# Minibinder designs against a mannitol-specific phosphotransferase enzyme IIA component

The target is the mannitol-specific phosphotransferase enzyme IIA component from a Clostridiaceae bacterium.

Target sequence: MKPVLSAENVRLNQSFTNKQDAIIASGTVLVENGYVNPEYIQKMLEREEIVSTYIGNGIAIPHSTEGGTSEIIESGVSVLIVPDGVPFGDESAKVLFGIAGKDGSHLDILSAIAIFCSEQENVDRLLEVTEPQQAVDMISEYLE

Starting binder: MESAEELERELLRRARERDGEIARFLRRVIRNFAGFEPDSPAFLRFLEVLAARFRRAVERRAR

This is the structural model for those sequences.
Amino acid sequence: MKPVLSAENVRLNQSFTNKQDAIIASGTVLVENGYVNPEYIQKMLEREEIVSTYIGNGIAIPHSTEGGTSEIIESGVSVLIVPDGVPFGDESAKVLFGIAGKDGSHLDILSAIAIFCSEQENVDRLLEVTEPQQAVDMISEYLE
Amino acid sequence: MESAEELERELLRRARERDGEIARFLRRVIRNFAGFEPDSPAFLRFLEVLAARFRRAVERRAR
Repeated sequence: MKPVLSAENVRLNQSFTNKQDAIIASGTVLVENGYVNPEYIQKMLEREEIVSTYIGNGIAIPHSTEGGTSEIIESGVSVLIVPDGVPFGDESAKVLFGIAGKDGSHLDILSAIAIFCSEQENVDRLLEVTEPQQAVDMISEYLE
Repeated sequence: MESAEELERELLRRARERDGEIARFLRRVIRNFAGFEPDSPAFLRFLEVLAARFRRAVERRAR
């Protein structure tokens, strides 16, 4: 059984000039690790244009339109750390959590991410990690 | 009655007691994830999970 979040899903020191490339990269991690079909990425791009998935504190949560759920193989979360930020409108996203949610198995990790990131000091700590597993460990403390 | 609106209101009230910035962030998460279908079983389930985890996080920091 594939874990929803693991070090393989984390990419450090990413850089993008526009949100479309960042969202594509976020979804590509999900494709590469077998969580979604490639068509999911287009659904993530479509979703962002409806209402932005930037939620504050430097955090974006790219995910699909309702129609994209058929492209999900297993629930999974990708994490891109973007130290210099990438524009989401007038805001700057420094962490992208790409979300693929199937059958509710993602709700625990998504809620942990939300609570973790609701405190700016936790986001600041996340931006300073030097190894992917450190990011996983920080978020996993909120699963308990 | 435990509508999604009532559950969200209570969660955000508890979050504001801790920090208004936390409450504003969580409201944005809720709106972004659940879309515009209040009272759906999926949305209610998400709110329940989120509220339980918030309470555990508050207890963890108090230690």

Every structure and binding change described here is a computed prediction, not an experimental observation.

## Design 1: leucine in place of Arg18, tyrosine in place of Leu26

With these two replacements, the binder is predicted to fall far below the baseline, the best design so far, which here is the starting sequence. Leu18 drops arginine's salt bridge to target Glu119. Tyr26 hydrogen-bonds to target Ser118 but leaves Ala114, and binder Arg53 loses its hydrogen bond to target Ser111. The larger ring may unsettle the neighbouring helices, though neither replacement is isolated.

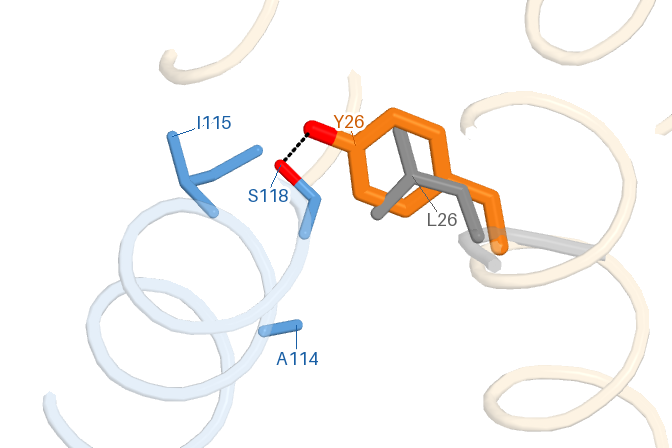
Tyrosine (orange) in place of Leu26 (gray), with target Ala114, Ile115 and Ser118 (blue). Only one of the repeated predictions is pictured each time, with dashes for its possible hydrogen bonds; the description keeps to bonds found in a majority of the models.

## Design 2: tyrosine in place of Leu26, glutamate in place of Arg53, arginine in place of Ala57, phenylalanine in place of Arg60

Per the model, this set probably impairs recognition of the target severely. Arg53 forms a salt bridge with target Asp108 and hydrogen bonds to Ser111 and the backbone of Tyr142 and Leu143. Glutamate, whose charge would repel Asp108, keeps none of them. Arg57 gains a salt bridge to target Glu119, but Tyr26 again misses Ala114 and Phe60 has no lasting contact.

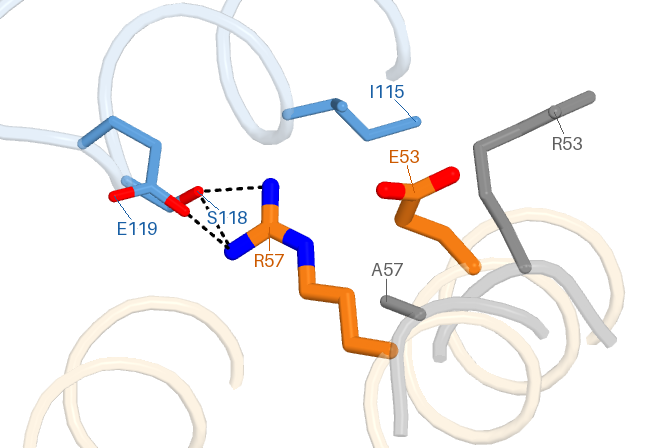
Glutamate in place of Arg53 and arginine in place of Ala57, with the old binder overlaid on the new pose, beside target Ile115, Ser118 and Glu119.

## Design 3: glutamine in place of Arg18, methionine in place of Ile22, histidine in place of Arg45, tyrosine in place of Arg61

Swapping in these residues is expected to leave a weaker binder. Gln18 and Tyr61 give up the salt bridges to target Glu119 and Glu121, with Tyr61 only grazing Tyr142. Met22 loses target Ser118, while His45 still meets Leu107. Leaving this acidic patch without a positive partner may contribute.

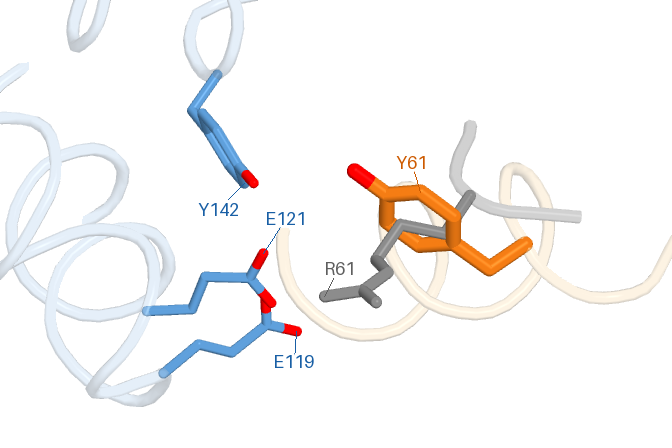
Tyrosine in place of Arg61, with target Glu119, Glu121 and Tyr142.

## Design 4: tyrosine in place of Asn32

Against the target, tyrosine here makes for a worse binder in the prediction. Asn32 hydrogen-bonds to target Arg47 through both backbone and side chain, and lies against Ile61 and His63. Tyr32 trades all of this for contact with target Ile55, suggesting that the ring is too bulky to let the binder's backbone approach Arg47.

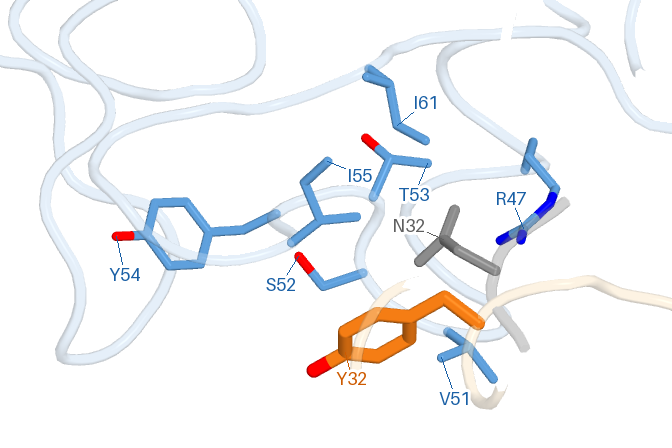
Tyrosine in place of Asn32, with target Arg47, Ile55, Ile61 and the stretch from Val51 to Tyr54.

## Design 5: lysine in place of Leu50

In silico, this replacement should lower affinity sharply. Leu50, on the binder's third helix, rests against target Ser111 and Ile115. With lysine, the complex has no reliably predicted arrangement. Burying a charge between the helices, away from water, is the likely cost.

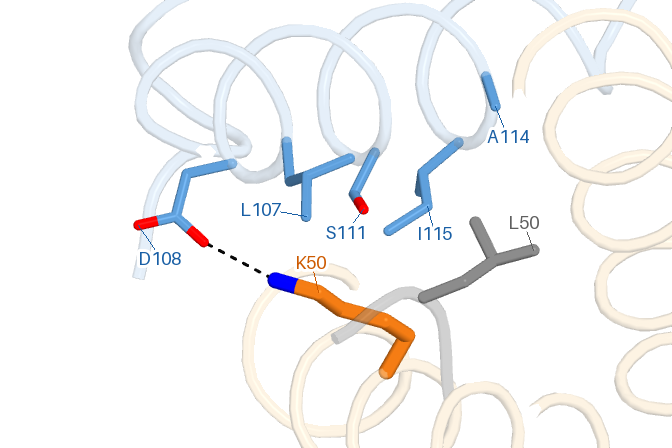
Lysine in place of Leu50, with target Leu107, Asp108, Ser111, Ala114 and Ile115.

## Design 6: tyrosine in place of Phe25, methionine in place of Arg28, tyrosine in place of Phe46, lysine in place of Arg53

Carrying these replacements, the binder forms a weaker predicted interaction than the baseline. Met28 and Tyr46 keep their predecessors' contacts. Lys53 retains the salt bridge to target Asp108 but loses the hydrogen bond to Ser111. Tyr25 bonds to the backbone of target Ala114 and leaves Ile59, while binder Leu26 slips off target Ala114 and Ile115. Any of these shifts could matter.

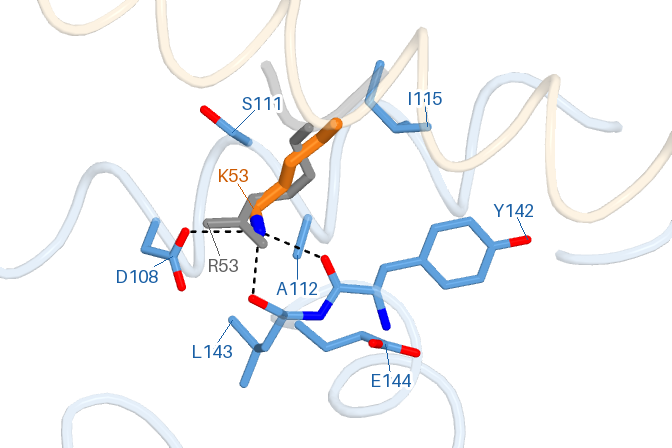
Lysine in place of Arg53, with target residues including Asp108, Ser111, Tyr142 and Leu143.

## Design 7: proline in place of Phe54, glycine in place of Ala57

This pair is predicted to underperform the baseline by a wide margin. Phe54 normally covers target Ile115, which Ala57 just brushes, and without them the model cannot place the binder with confidence. Proline breaks helical hydrogen bonding and glycine adds flexibility, so the third helix itself may suffer.

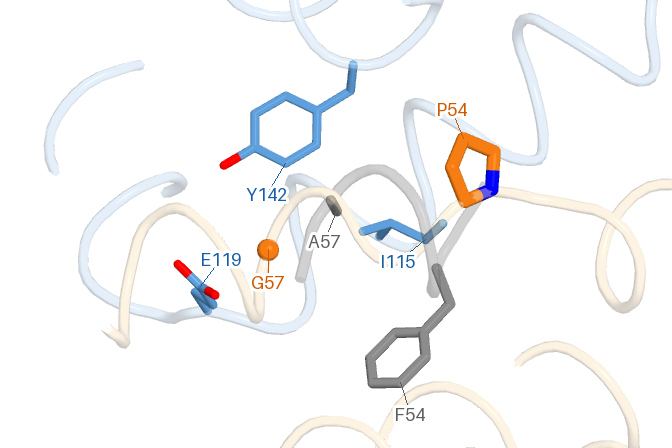
Proline in place of Phe54 and glycine in place of Ala57, with target Ile115, Glu119 and Tyr142.

## Design 8: valine in place of Arg18

Per the model, valine in the first helix probably enhances recognition, and it joins the baseline. The contacts do not explain why: the salt bridge to target Glu119 disappears, Val18 makes no persistent contact, and binder Arg56 loses its hydrogen bond to target Glu144. That salt bridge appears dispensable, which shifts suspicion in design 1 toward Tyr26.

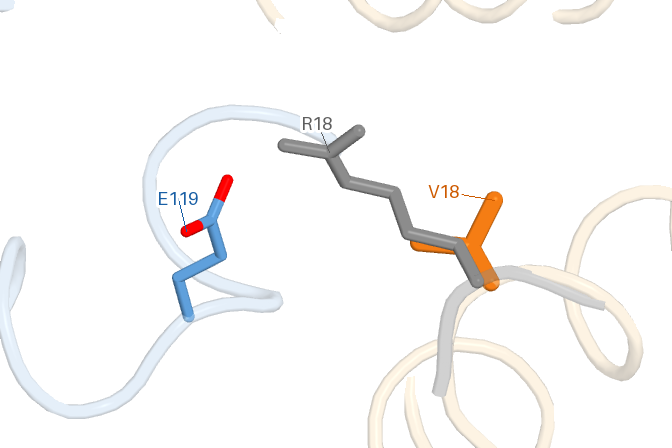
Valine in place of Arg18, with target Glu119.

## Design 9: tyrosine in place of Phe25

Swapping in tyrosine alone is expected to leave a much weaker binder. Phe25, on the second helix, sits between the target's loop (Ile55, Gly56, Asn57, Ile59) and helix (Ala114, Cys117, Ser118). Tyr25 gains a hydrogen bond to the Ala114 backbone but loses Asn57 and Ile59, and binder Ile22 and Leu26 also shed contacts. The pocket seems too snug for an added hydroxyl.

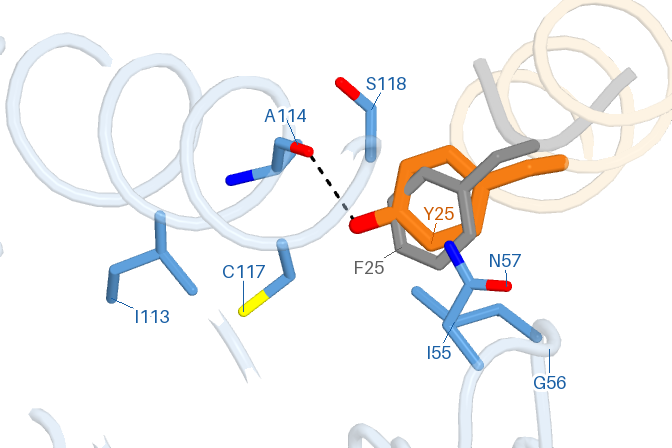
Tyrosine in place of Phe25, with target residues including Ile55, Asn57, Ala114 and Cys117.

## Design 10: proline in place of Gly20, histidine in place of Leu44, histidine in place of Ala57, lysine in place of Arg61

Together these make for a better predicted binder, and all are carried forward. His57 reaches target Ile115 and Tyr142 and hydrogen-bonds to Glu119, where alanine only skims Ile115. Lys61 forms a salt bridge with target Glu119, which Arg61 scarcely reaches in the preceding baseline. Positions 20 and 44 stay off the interface. The new contacts are a plausible cause, though none is tested alone.

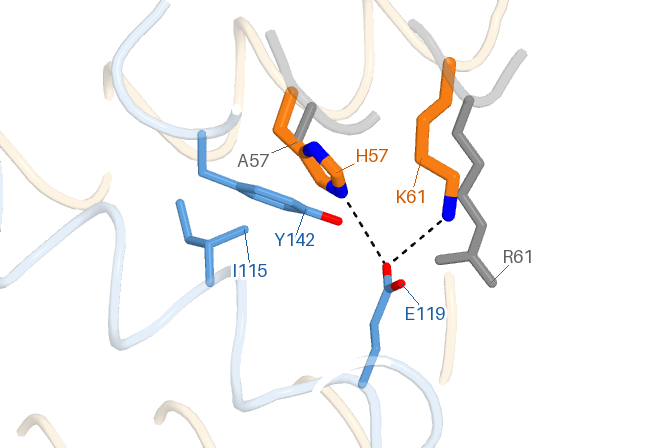
Histidine in place of Ala57 and lysine in place of Arg61, with target Ile115, Glu119 and Tyr142.

## Design 11: threonine in place of Phe25, histidine in place of Arg60

In silico, this pair should lower affinity. Thr25 touches only target Ser118, apparently too small to fill the phenylalanine pocket. His60 also forfeits arginine's hydrogen bond to the backbone of target Glu144, so the loss may be shared.

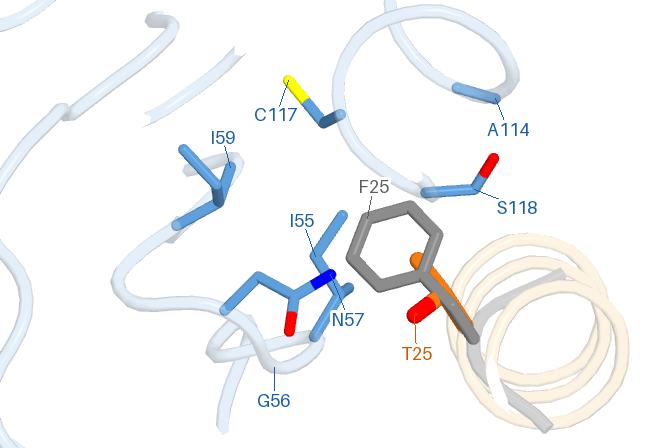
Threonine in place of Phe25, with target residues including Ile55, Ile59, Ala114 and Ser118.

## Design 12: aspartate in place of Glu37, leucine in place of Val49

Carrying both, the binder forms a stronger predicted interaction and becomes the baseline. Glu37, in a binder loop, sits close to the like-charged target Glu66, whereas the shorter aspartate stays clear. Leu49 keeps valine's contact with target Leu107 and extends to Asp108. Less repulsion, fuller packing or both may account for the gain.

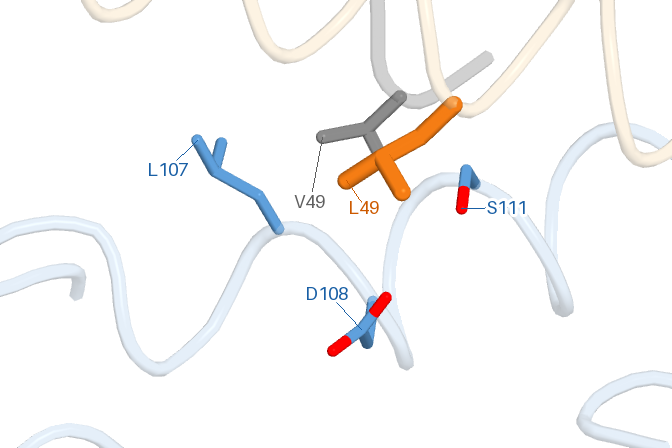
Leucine in place of Val49, with target Leu107, Asp108 and Ser111.

## Design 13: lysine in place of Leu26, glutamate in place of Phe46

This combination is predicted to underperform the baseline badly, and it yields no dependable bound structure. Leu26 covers target Ala114 and Ile115, and Phe46 covers Leu107, Leu110 and Ser111. Both replacements put charge against a largely nonpolar face, which probably disrupts packing as lysine does at position 50.

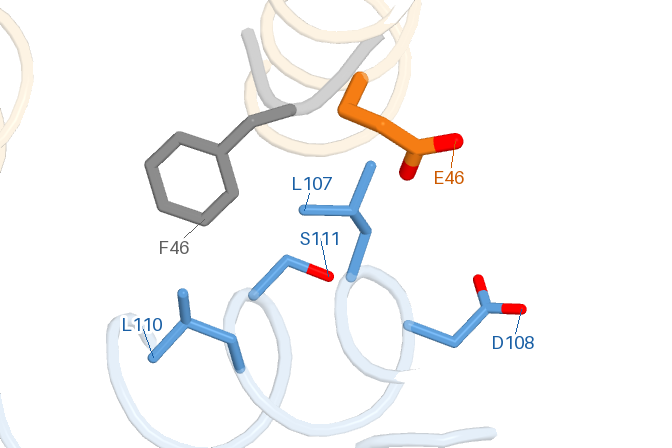
Glutamate in place of Phe46, overlaid on the earlier design's pose, with target Leu107, Asp108, Leu110 and Ser111.

## Design 14: valine in place of Ile22, threonine in place of Asn32, glutamate in place of Phe33, leucine in place of Phe36

Per the model, these probably leave recognition about intact, and the baseline stands. Val22 still meets target Ser118, and Thr32 keeps the backbone hydrogen bond to Arg47. Glu33 leaves target Leu107 but gains a salt bridge to Arg47 and a hydrogen bond to His63, while Leu36 moves from His63 to Arg47 and Ile50. Having polar partners may be what makes this charge tolerable.

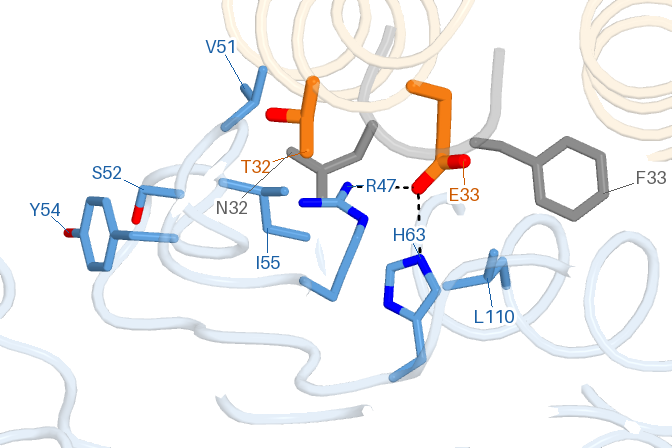
Threonine in place of Asn32 and glutamate in place of Phe33, with target residues including Arg47, Ile55, His63 and Leu110.

## Design 15: valine in place of Asn32

Swapping in valine is expected to leave an equally good binder, so it is not kept. Asparagine's side-chain hydrogen bonds to target Arg47 and Ser52 vanish, but Val32 retains the backbone bond to Arg47 and nestles against Thr53, Ile55 and Ile61. Set beside tyrosine, this suggests that compactness matters more than polarity here.

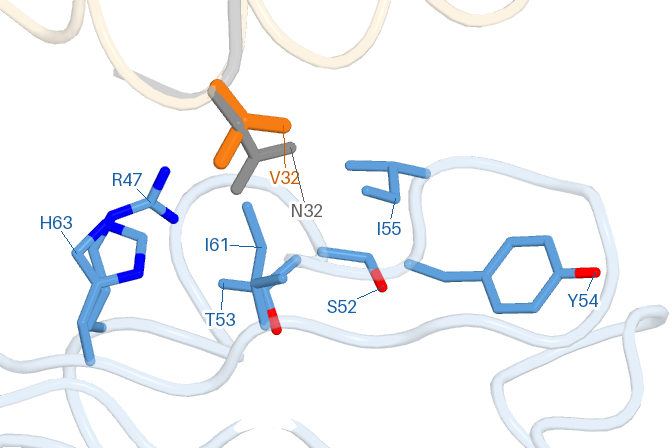
Valine in place of Asn32, with target residues including Arg47, Thr53, Ile55 and Ile61.

## Design 16: methionine in place of Phe33, leucine in place of Phe36

This pair makes for an essentially unchanged binder in the prediction, and the baseline remains. Met33 keeps target Leu110 and exchanges Leu107 for Ile61, while Leu36 loses target His63 without finding another partner. Neither position seems to need an aromatic ring.

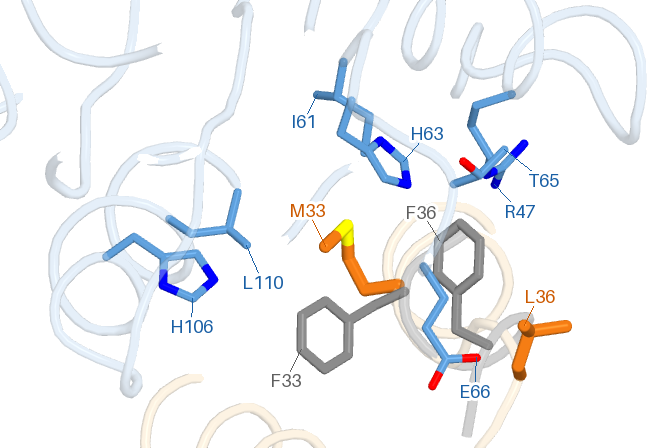
Methionine in place of Phe33 and leucine in place of Phe36, with target residues including Ile61, His63 and Leu110.

## Design 17: isoleucine in place of Phe25, leucine in place of Phe36, methionine in place of Leu49, aspartate in place of His57

In silico, this set should lower affinity greatly. Ile25 falls short of target Ile59, Ala114 and Cys117. Asp57 loses target Ile115 and the hydrogen bond to Glu119, whose charge it shares. Met49 preserves leucine's contacts, and Leu36, now touching target Glu66, is tolerated in other combinations, so positions 25 and 57 are the likelier causes.

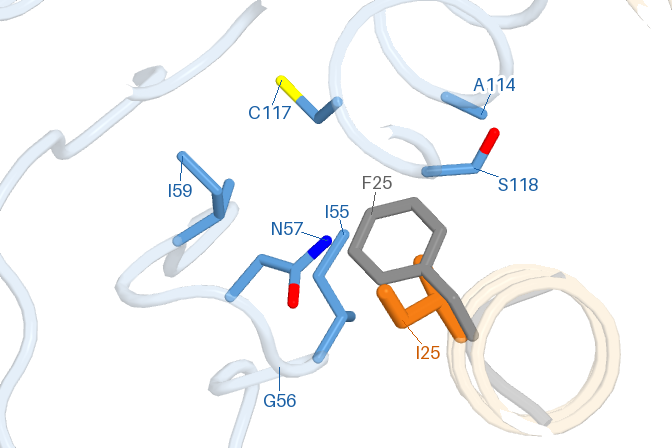
Isoleucine in place of Phe25, with target residues including Ile55, Ile59, Ala114 and Cys117.

## The final binder and the target's preferences

Design 12 is the best overall, with a confidently modelled interface and far better predicted binding than the start. It carries Val18, Pro20, Asp37, His44, Leu49, His57 and Lys61.

Final binder: MESAEELERELLRRAREVDPEIARFLRRVIRNFAGFDPDSPAFHRFLELLAARFRRHVERKAR

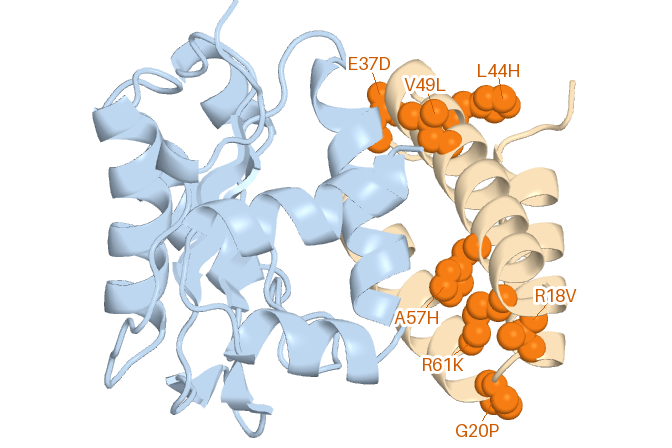
The final complex, with the target pale blue, the binder pale orange and side chains that differ from the start as orange spheres.

The predictions favor a nonpolar centre on the binder's second and third helices. Phe25 suits the pocket between target Ile55 and Ala114, and every design with tyrosine, threonine or isoleucine there fares worse. Leu26, Phe46, Leu50 and Phe54 cover the target helix from Leu107 to Ile115, with Leu49 alongside.

Around that centre, they favor polar partners for the target's acidic residues: Arg53 toward Asp108, and His57 and Lys61 toward Glu119, although these are only varied in combinations. Position 32 suits a compact side chain that preserves the backbone bond to target Arg47. Positions 33 and 36 are more forgiving, and position 18 does better with valine than arginine.

The changes to avoid, on these predictions, are buried charge at binder positions 26, 46 and 50, tyrosine at 25, 26 or 32, helix-breaking residues at 54 and 57, and acidic side chains facing target Asp108, Glu119 or Glu66.